# Side-chain swaps in a minibinder against a Cylindrospermopsis protein

The target was the ribulose bisphosphate carboxylase small subunit domain-containing protein from Cylindrospermopsis.

Target sequence: MVGIHQFPTDSLPKYGLLHLYPVFGQNSPPLSLVTLDTQEKIRQVLSQGYKITVEYVDKRRFSMGSWQTCGNLHISDYAQAVFALESCLLEHAGEYVRLVVIDPKLKRRVIETIIQRP

Starting binder: QEEDEEENRRLALQYANVFKRYAELSSIDSAIDLAKRAVRRAKRRKNPKQIKILLKALKKFDPGDEEIEKLIKEIEKQ

A model of the two together, with the target as the first chain:
Amino acid sequence: MVGIHQFPTDSLPKYGLLHLYPVFGQNSPPLSLVTLDTQEKIRQVLSQGYKITVEYVDKRRFSMGSWQTCGNLHISDYAQAVFALESCLLEHAGEYVRLVVIDPKLKRRVIETIIQRP
Amino acid sequence: QEEDEEENRRLALQYANVFKRYAELSSIDSAIDLAKRAVRRAKRRKNPKQIKILLKALKKFDPGDEEIEKLIKEIEKQ
């Protein structure tokens, strides 16, 4: 597993090929679709033993609560959770996307946070 | 109007970085698969703004891969 120690806060590892001119030398918040606050929340809940599911729903089905899953259920790995959220945000642009935190002991959804709205 | 164009440019950079990160940390195939799914969905939803953003992102990401070049040309023919 690779993404744990090199990513967004220290995300510019010193290699020239990954240093795009306009973002080079900045506090790399533009490098990710997932905000630093959301990345921190993901890391925090996973370190507490919770699991994450990423969900989406289009505008027409939002009122019916017909959310669908992006990727795997009950993700426990930080890199996989960020990949699932990033790919969902990119693929489902213009739709609702949320982060769902699950308590595996109680088998219950304990937090549902909307990350993207249409 | 200028705010929309700046946001689109920012999104294209962010999308390109997602593709680059996926290719570096997982595989080029996973980045290609994501790009194909996103384009297919944008077409299905008739969202030309998203297609334009994705095209810009793919051009910034272009790692010299033949599948990425094919995808760019397919999008541009439409």

All structures and binding outcomes here were computed predictions, not laboratory measurements.

## R37->T

In the starting design, the first reference, R37 on binder helix 2 lay against target E91 and formed a salt bridge with it. The R37->T variant showed far poorer predicted binding.

No reliable bound arrangement emerged. Threonine is short and uncharged, so the swap probably left the target's glutamate without its partner.

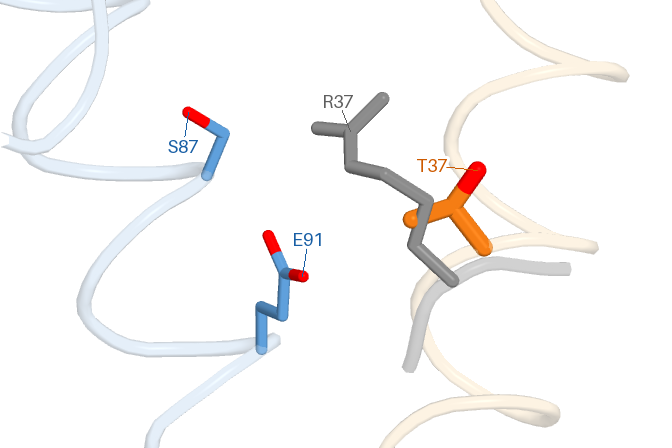
R37->T overlaid on the reference pose, with the old side chain gray, the new one orange and target S87 and E91 blue. These views use one predicted model apiece and draw its polar contacts as dashes; the text follows the consensus of the predictions, so the two can differ.

## Q50->A

Q50, on binder helix 3, hydrogen-bonded to the backbone of target L90 and rested on target A93. For Q50->A, predicted binding to the target was much lower.

The binder could not be placed with confidence. Alanine lacks both glutamine's reach and its amide, and either loss may have loosened this helix's attachment.

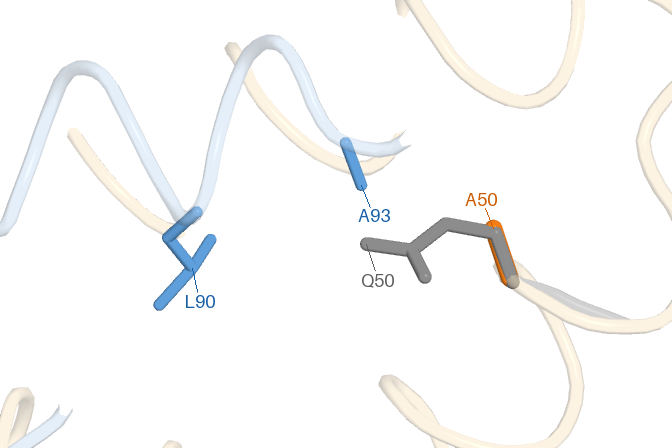
Q50->A overlaid on the reference pose, beside target L90 and A93.

## Q50->V

This candidate put a branched, nonpolar side chain where binder Q50 met target L90 and A93. For the Q50->V variant, the computed affinity declined sharply.

V50 still touched target A93 but made no hydrogen bond. Elsewhere, binder Y22 lost its hydrogen bond to the backbone of target F83, while new contacts included binder L13 on target L31. As with alanine, a short nonpolar group seemed a poor substitute for the amide.

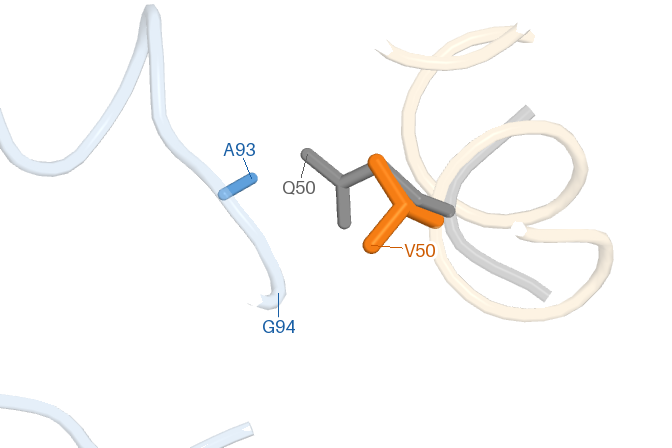
Q50->V near target A93 and G94, with the old binder overlaid on the new pose.

## R41->L

R41, on binder helix 2, leaned on target E91 and H92, hydrogen-bonded to that histidine and formed a salt bridge with target E95. With R41->L swapped in, the design ended up a far weaker binder in the prediction.

The complex was too uncertain to read. Leucine offers neither charge nor a side-chain hydrogen bond, which likely made it unsuitable for this acidic patch.

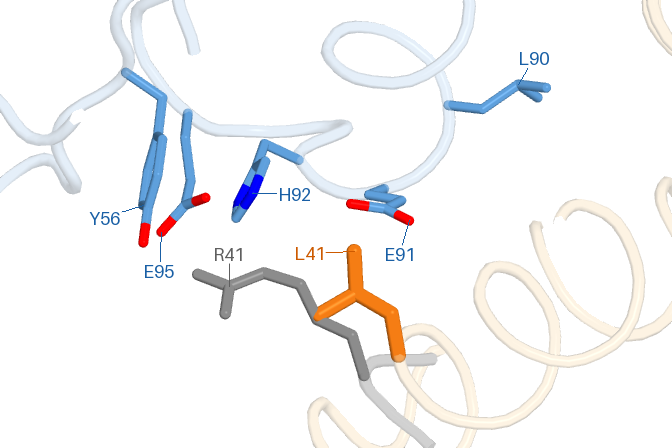
R41->L among target Y56, L90, E91, H92 and E95.

## A38->L

A38, on binder helix 2, only grazed target L90 and E91. With A38->L present, the binder's modelled hold on the target loosened greatly.

No dependable pose was found. A light contact need not mean spare room, and leucine may have crowded the neighboring side chains.

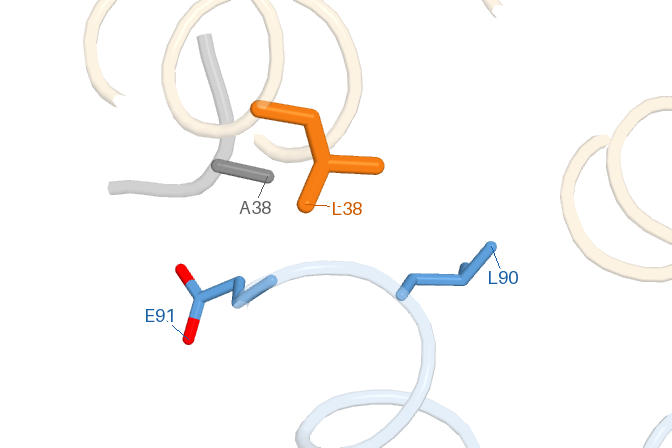
A38->L beside target L90 and E91.

## R37->L

Here leucine replaced binder R37, the salt-bridge partner of target E91. The R37->L variant showed much poorer predicted binding.

Its placement was uncertain. Leucine is larger than threonine and better suited to a helix, yet both fared badly, suggesting that arginine's charge and length were what mattered.

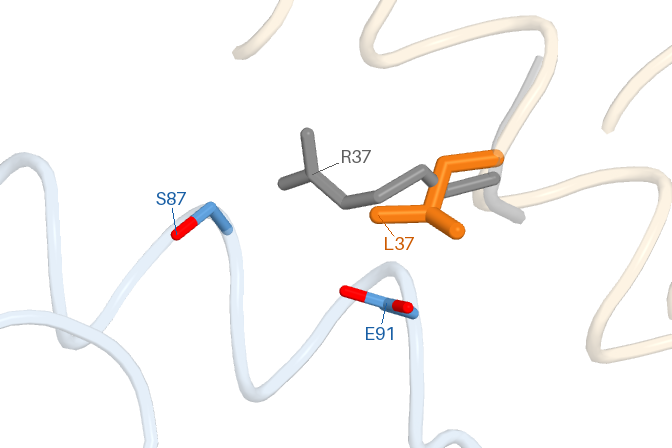
R37->L overlaid on the reference pose, near target S87 and E91.

## Y15->R + R21->V + R41->E

On binder helix 1, Y15 covered target L33 and L90, while R21 hydrogen-bonded to the backbone of target L31 and paired with target E86. Binder R41 engaged target E91, H92 and E95. For this triple swap, computed binding was far lower.

No trustworthy complex formed. Glutamate at position 41 may have repelled the acidic patch, but the other swaps also put a charge beside leucines and removed a salt bridge, so no single cause could be assigned.

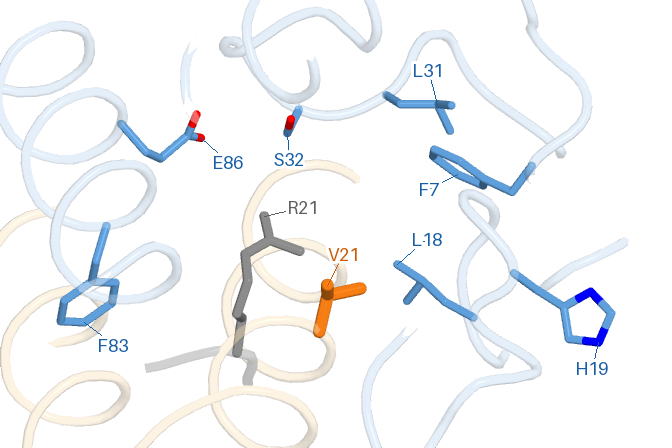
R21->V with nearby target residues, including L31, S32, F83 and E86.

## F19->W

F19, on binder helix 1, sat against target L90. For the F19->W variant, the predicted affinity declined steeply.

The binder's position could not be settled. Tryptophan is also aromatic, so its larger ring system was the likely problem in the space around target L90.

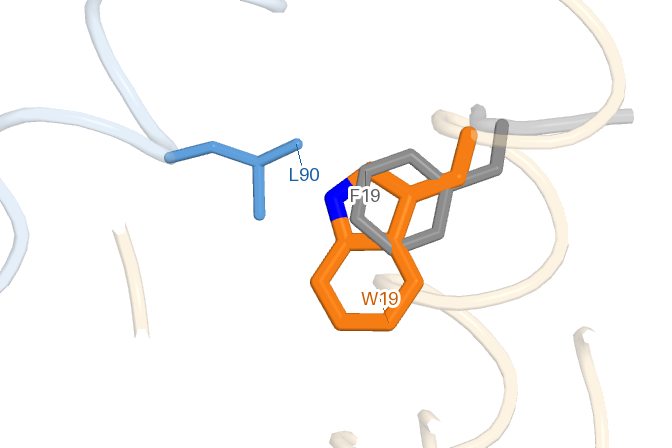
F19->W next to target L90.

## L25->M

L25, on binder helix 1, touched target F83. With L25->M swapped in, the design ended up a stronger predicted binder and became the reference.

M25 still contacted target F83, and the binder shifted on the target. Flexible methionine may have fitted the ring more comfortably than branched leucine, though the contacts alone did not explain the gain.

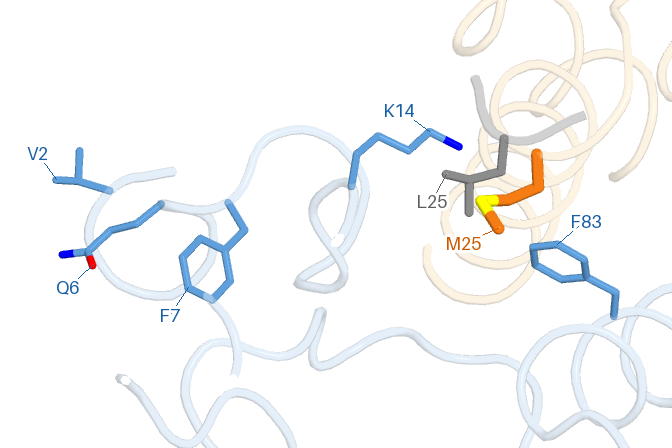
L25->M with target V2, Q6, F7, K14 and F83.

## Y15->N

In the reference, now carrying M25, binder Y15 spanned target L33 and L90. With Y15->N present, the binder's computed hold loosened.

N15 kept target L90 but no longer reached L33, and binder Q50 lost its hydrogen bond to the target backbone. Binder R21 regained its hydrogen bond to target L31, and binder R45 met target D58. These gains apparently did not offset the loss of a broad ring over the leucines.

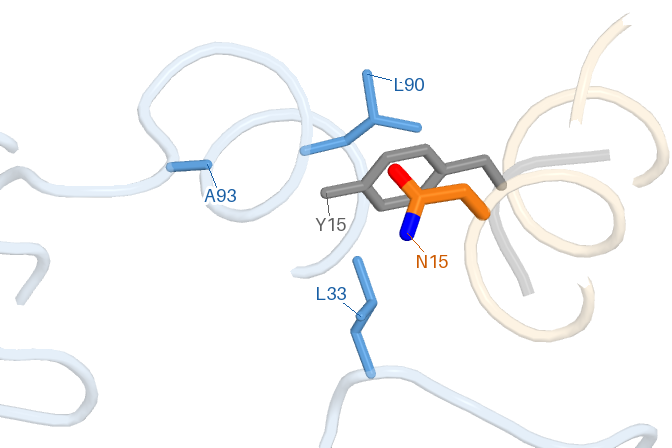
Y15->N near target L33, L90 and A93.

## Q50->H

In the reference, binder Q50 still hydrogen-bonded to the backbone of target L90 and touched target A93. The Q50->H variant showed poorer predicted binding.

H50 kept the contact with target A93 but lost the hydrogen bond, and the pose moved. All three replacements lacked that bond, so glutamine's geometry probably counted for more than polarity alone.

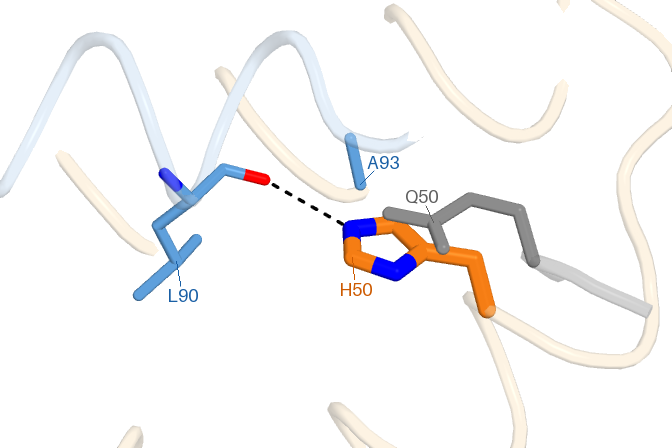
Q50->H beside target L90 and A93.

## R41->L, alongside M25

This swap was repeated on the newer reference, where binder R41 retained its contacts with target E91, H92 and E95. For R41->L, modelled binding was again much lower.

Once more there was no reliable pose. The earlier gain on helix 1 seemingly could not make up for the missing polar interactions on helix 2.

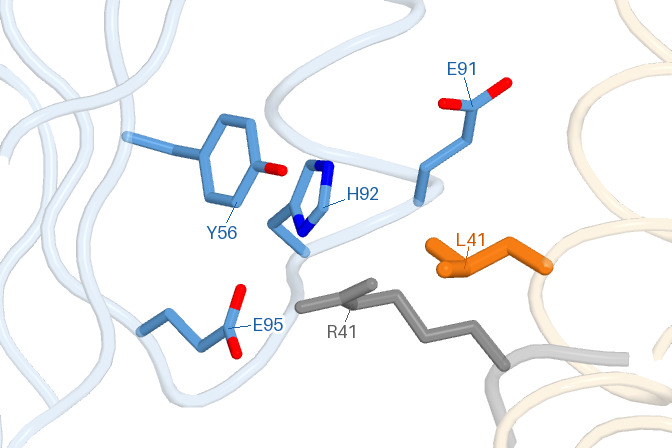
R41->L among target Y56, E91, H92 and E95.

## V18->Y

V18, on binder helix 1, nestled among target L33, E86 and L90. For the V18->Y variant, the predicted affinity declined greatly.

The bound arrangement was unresolved. A site already filled by a small valine probably had no room for a tyrosine ring.

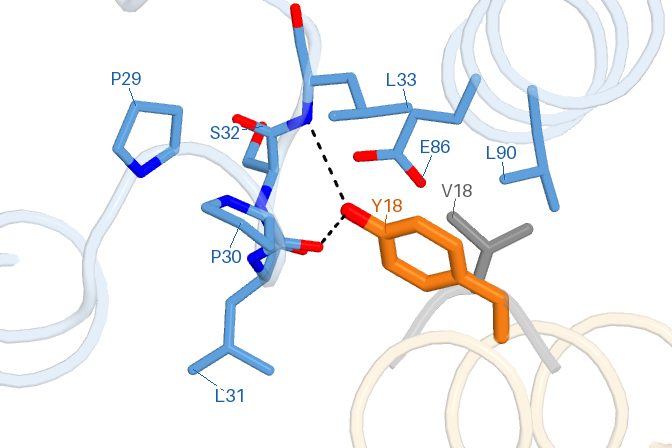
V18->Y with surrounding target residues, including L33, E86 and L90.

## L13->E + S26->K + D62->A

L13, on binder helix 1, touched target L31. Binder S26, on the same helix, and D62, in a loop, had no consistent target contact. With all three swapped, the design ended up a stronger binder in the prediction and became the reference.

E13 still lay against target L31, K26 now reached target F83, and A62 made no lasting contact. Lysine's long carbon chain may have helped cover the ring, but no candidate isolated any of these swaps. The pose shifted and binder Q50 lost its hydrogen bond to target L90, so that bond was not essential in every setting.

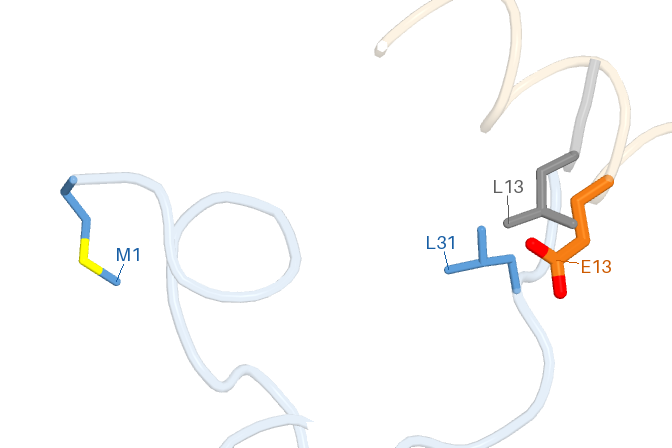
L13->E near target M1 and L31.

## F19->V + R45->I + L54->G

Binder F19 on helix 1 and L54 on helix 3 both pressed on target L90, while R45 on helix 2 formed a salt bridge with target E95. With these swaps present, the binder's predicted hold loosened severely.

None of the new residues kept a stable target contact, and the binder adopted a different pose. Lost cover for target L90, the missing salt bridge and glycine's tendency to destabilize helices could each have contributed.

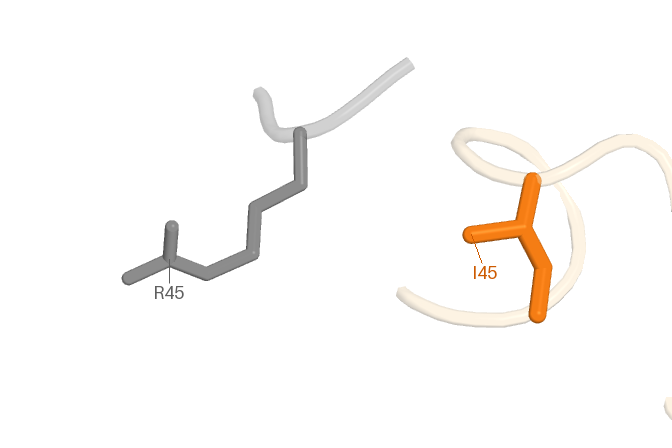
R45->I, with the old binder overlaid on the new pose and no target residue near enough to draw.

## N17->V + R21->F + A38->I

On binder helix 1, N17 hydrogen-bonded to the backbone of target L31, and R21 formed a salt bridge with target E86. Binder A38 brushed target L90 and E91. The triple variant showed far poorer computed binding.

It could not be positioned reliably. The swaps removed polar partners and added bulk where leucine had already fared badly, and any of these might have been responsible.

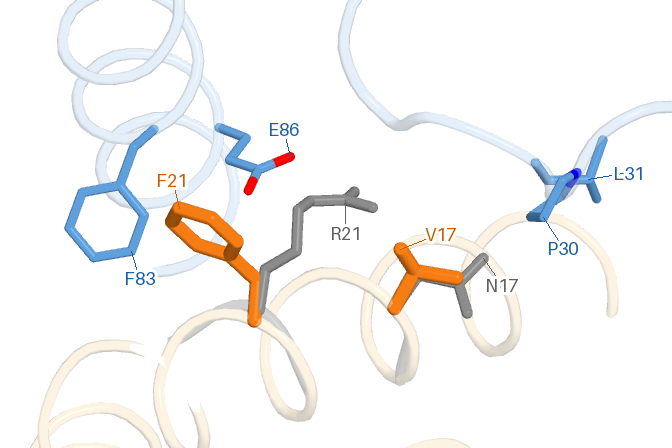
R21->F and N17->V overlaid on the reference pose, with target P30, L31, F83 and E86.

## Y22->H

By this stage Y22, on binder helix 1, rested against target F83 and S87. For Y22->H, predicted binding was higher, and this candidate became the reference.

H22 kept the contact with target F83 and added a hydrogen bond to target S87. Binder R21 also came to lie against target F83. The smaller ring probably preserved the aromatic contact while placing a nitrogen within reach of the serine.

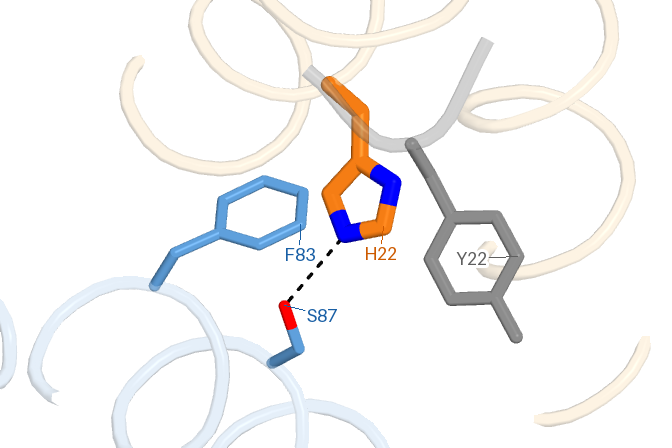
Y22->H beside target F83 and S87.

## L34->D

L34, on binder helix 2, contacted target L90. For the L34->D variant, the modelled affinity declined sharply.

The pose shifted, with D34 now on target F83 and binder M25 reaching target A79. Binder V18 lost target L90, and binder R21 no longer lay against target F83 and E86. A carboxylate likely suited neither the nonpolar leucine nor the target's nearby glutamates.

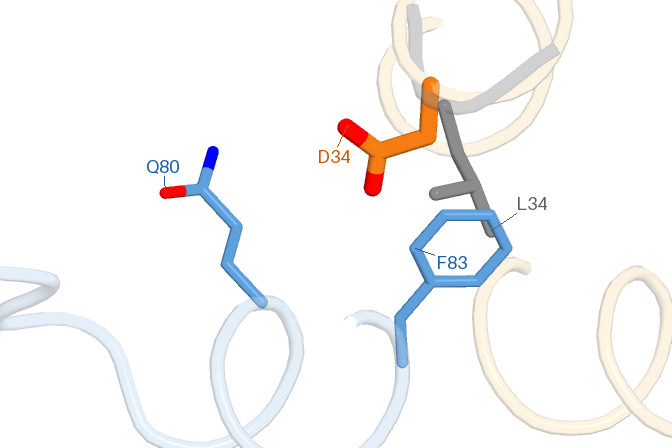
L34->D near target Q80 and F83, with the old binder overlaid on the new pose.

## L13->E + Y22->H + L25->M + S26->K + D62->A

The best design overall was the Y22->H candidate, which carried these five swaps. It was predicted to bind far better than the starting design, with a confidently modelled interface.

Final binder: QEEDEEENRRLAEQYANVFKRHAEMKSIDSAIDLAKRAVRRAKRRKNPKQIKILLKALKKFAPGDEEIEKLIKEIEKQ

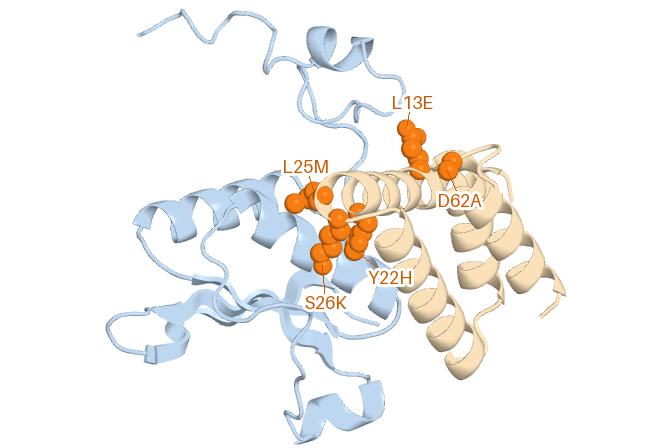
The whole final complex, with the target pale blue, the binder pale orange and the side chains changed from the start as orange spheres.

## What this target wants from a binder

The predictions favored close-fitting nonpolar cover for target L90 from binder Y15, V18, F19, L34 and L54, with the first two also reaching target L33. Larger side chains at binder positions 18, 19 and 38 were strongly disfavored, as was aspartate at 34. Asparagine at 15 was a milder setback.

They also favored long, positive side chains opposite the target's glutamates: binder R21, R37 and R41 met target E86, E91 and E95 respectively, and binder R45 shared the last. The case against neutral replacements was clearest at 37 and 41, since 21 and 45 changed only in combinations.

Around target F83, the predictions preferred methionine at binder position 25 and, at 22, a histidine that also hydrogen-bonded to target S87. Binder K26 joined this patch, though its own contribution was unknown. Binder Q14 and N17 supplied hydrogen bonds to the backbone of target S32 and L31, but neither was tested alone. At binder position 50, beside target A93, glutamine was favored over alanine, valine and histidine.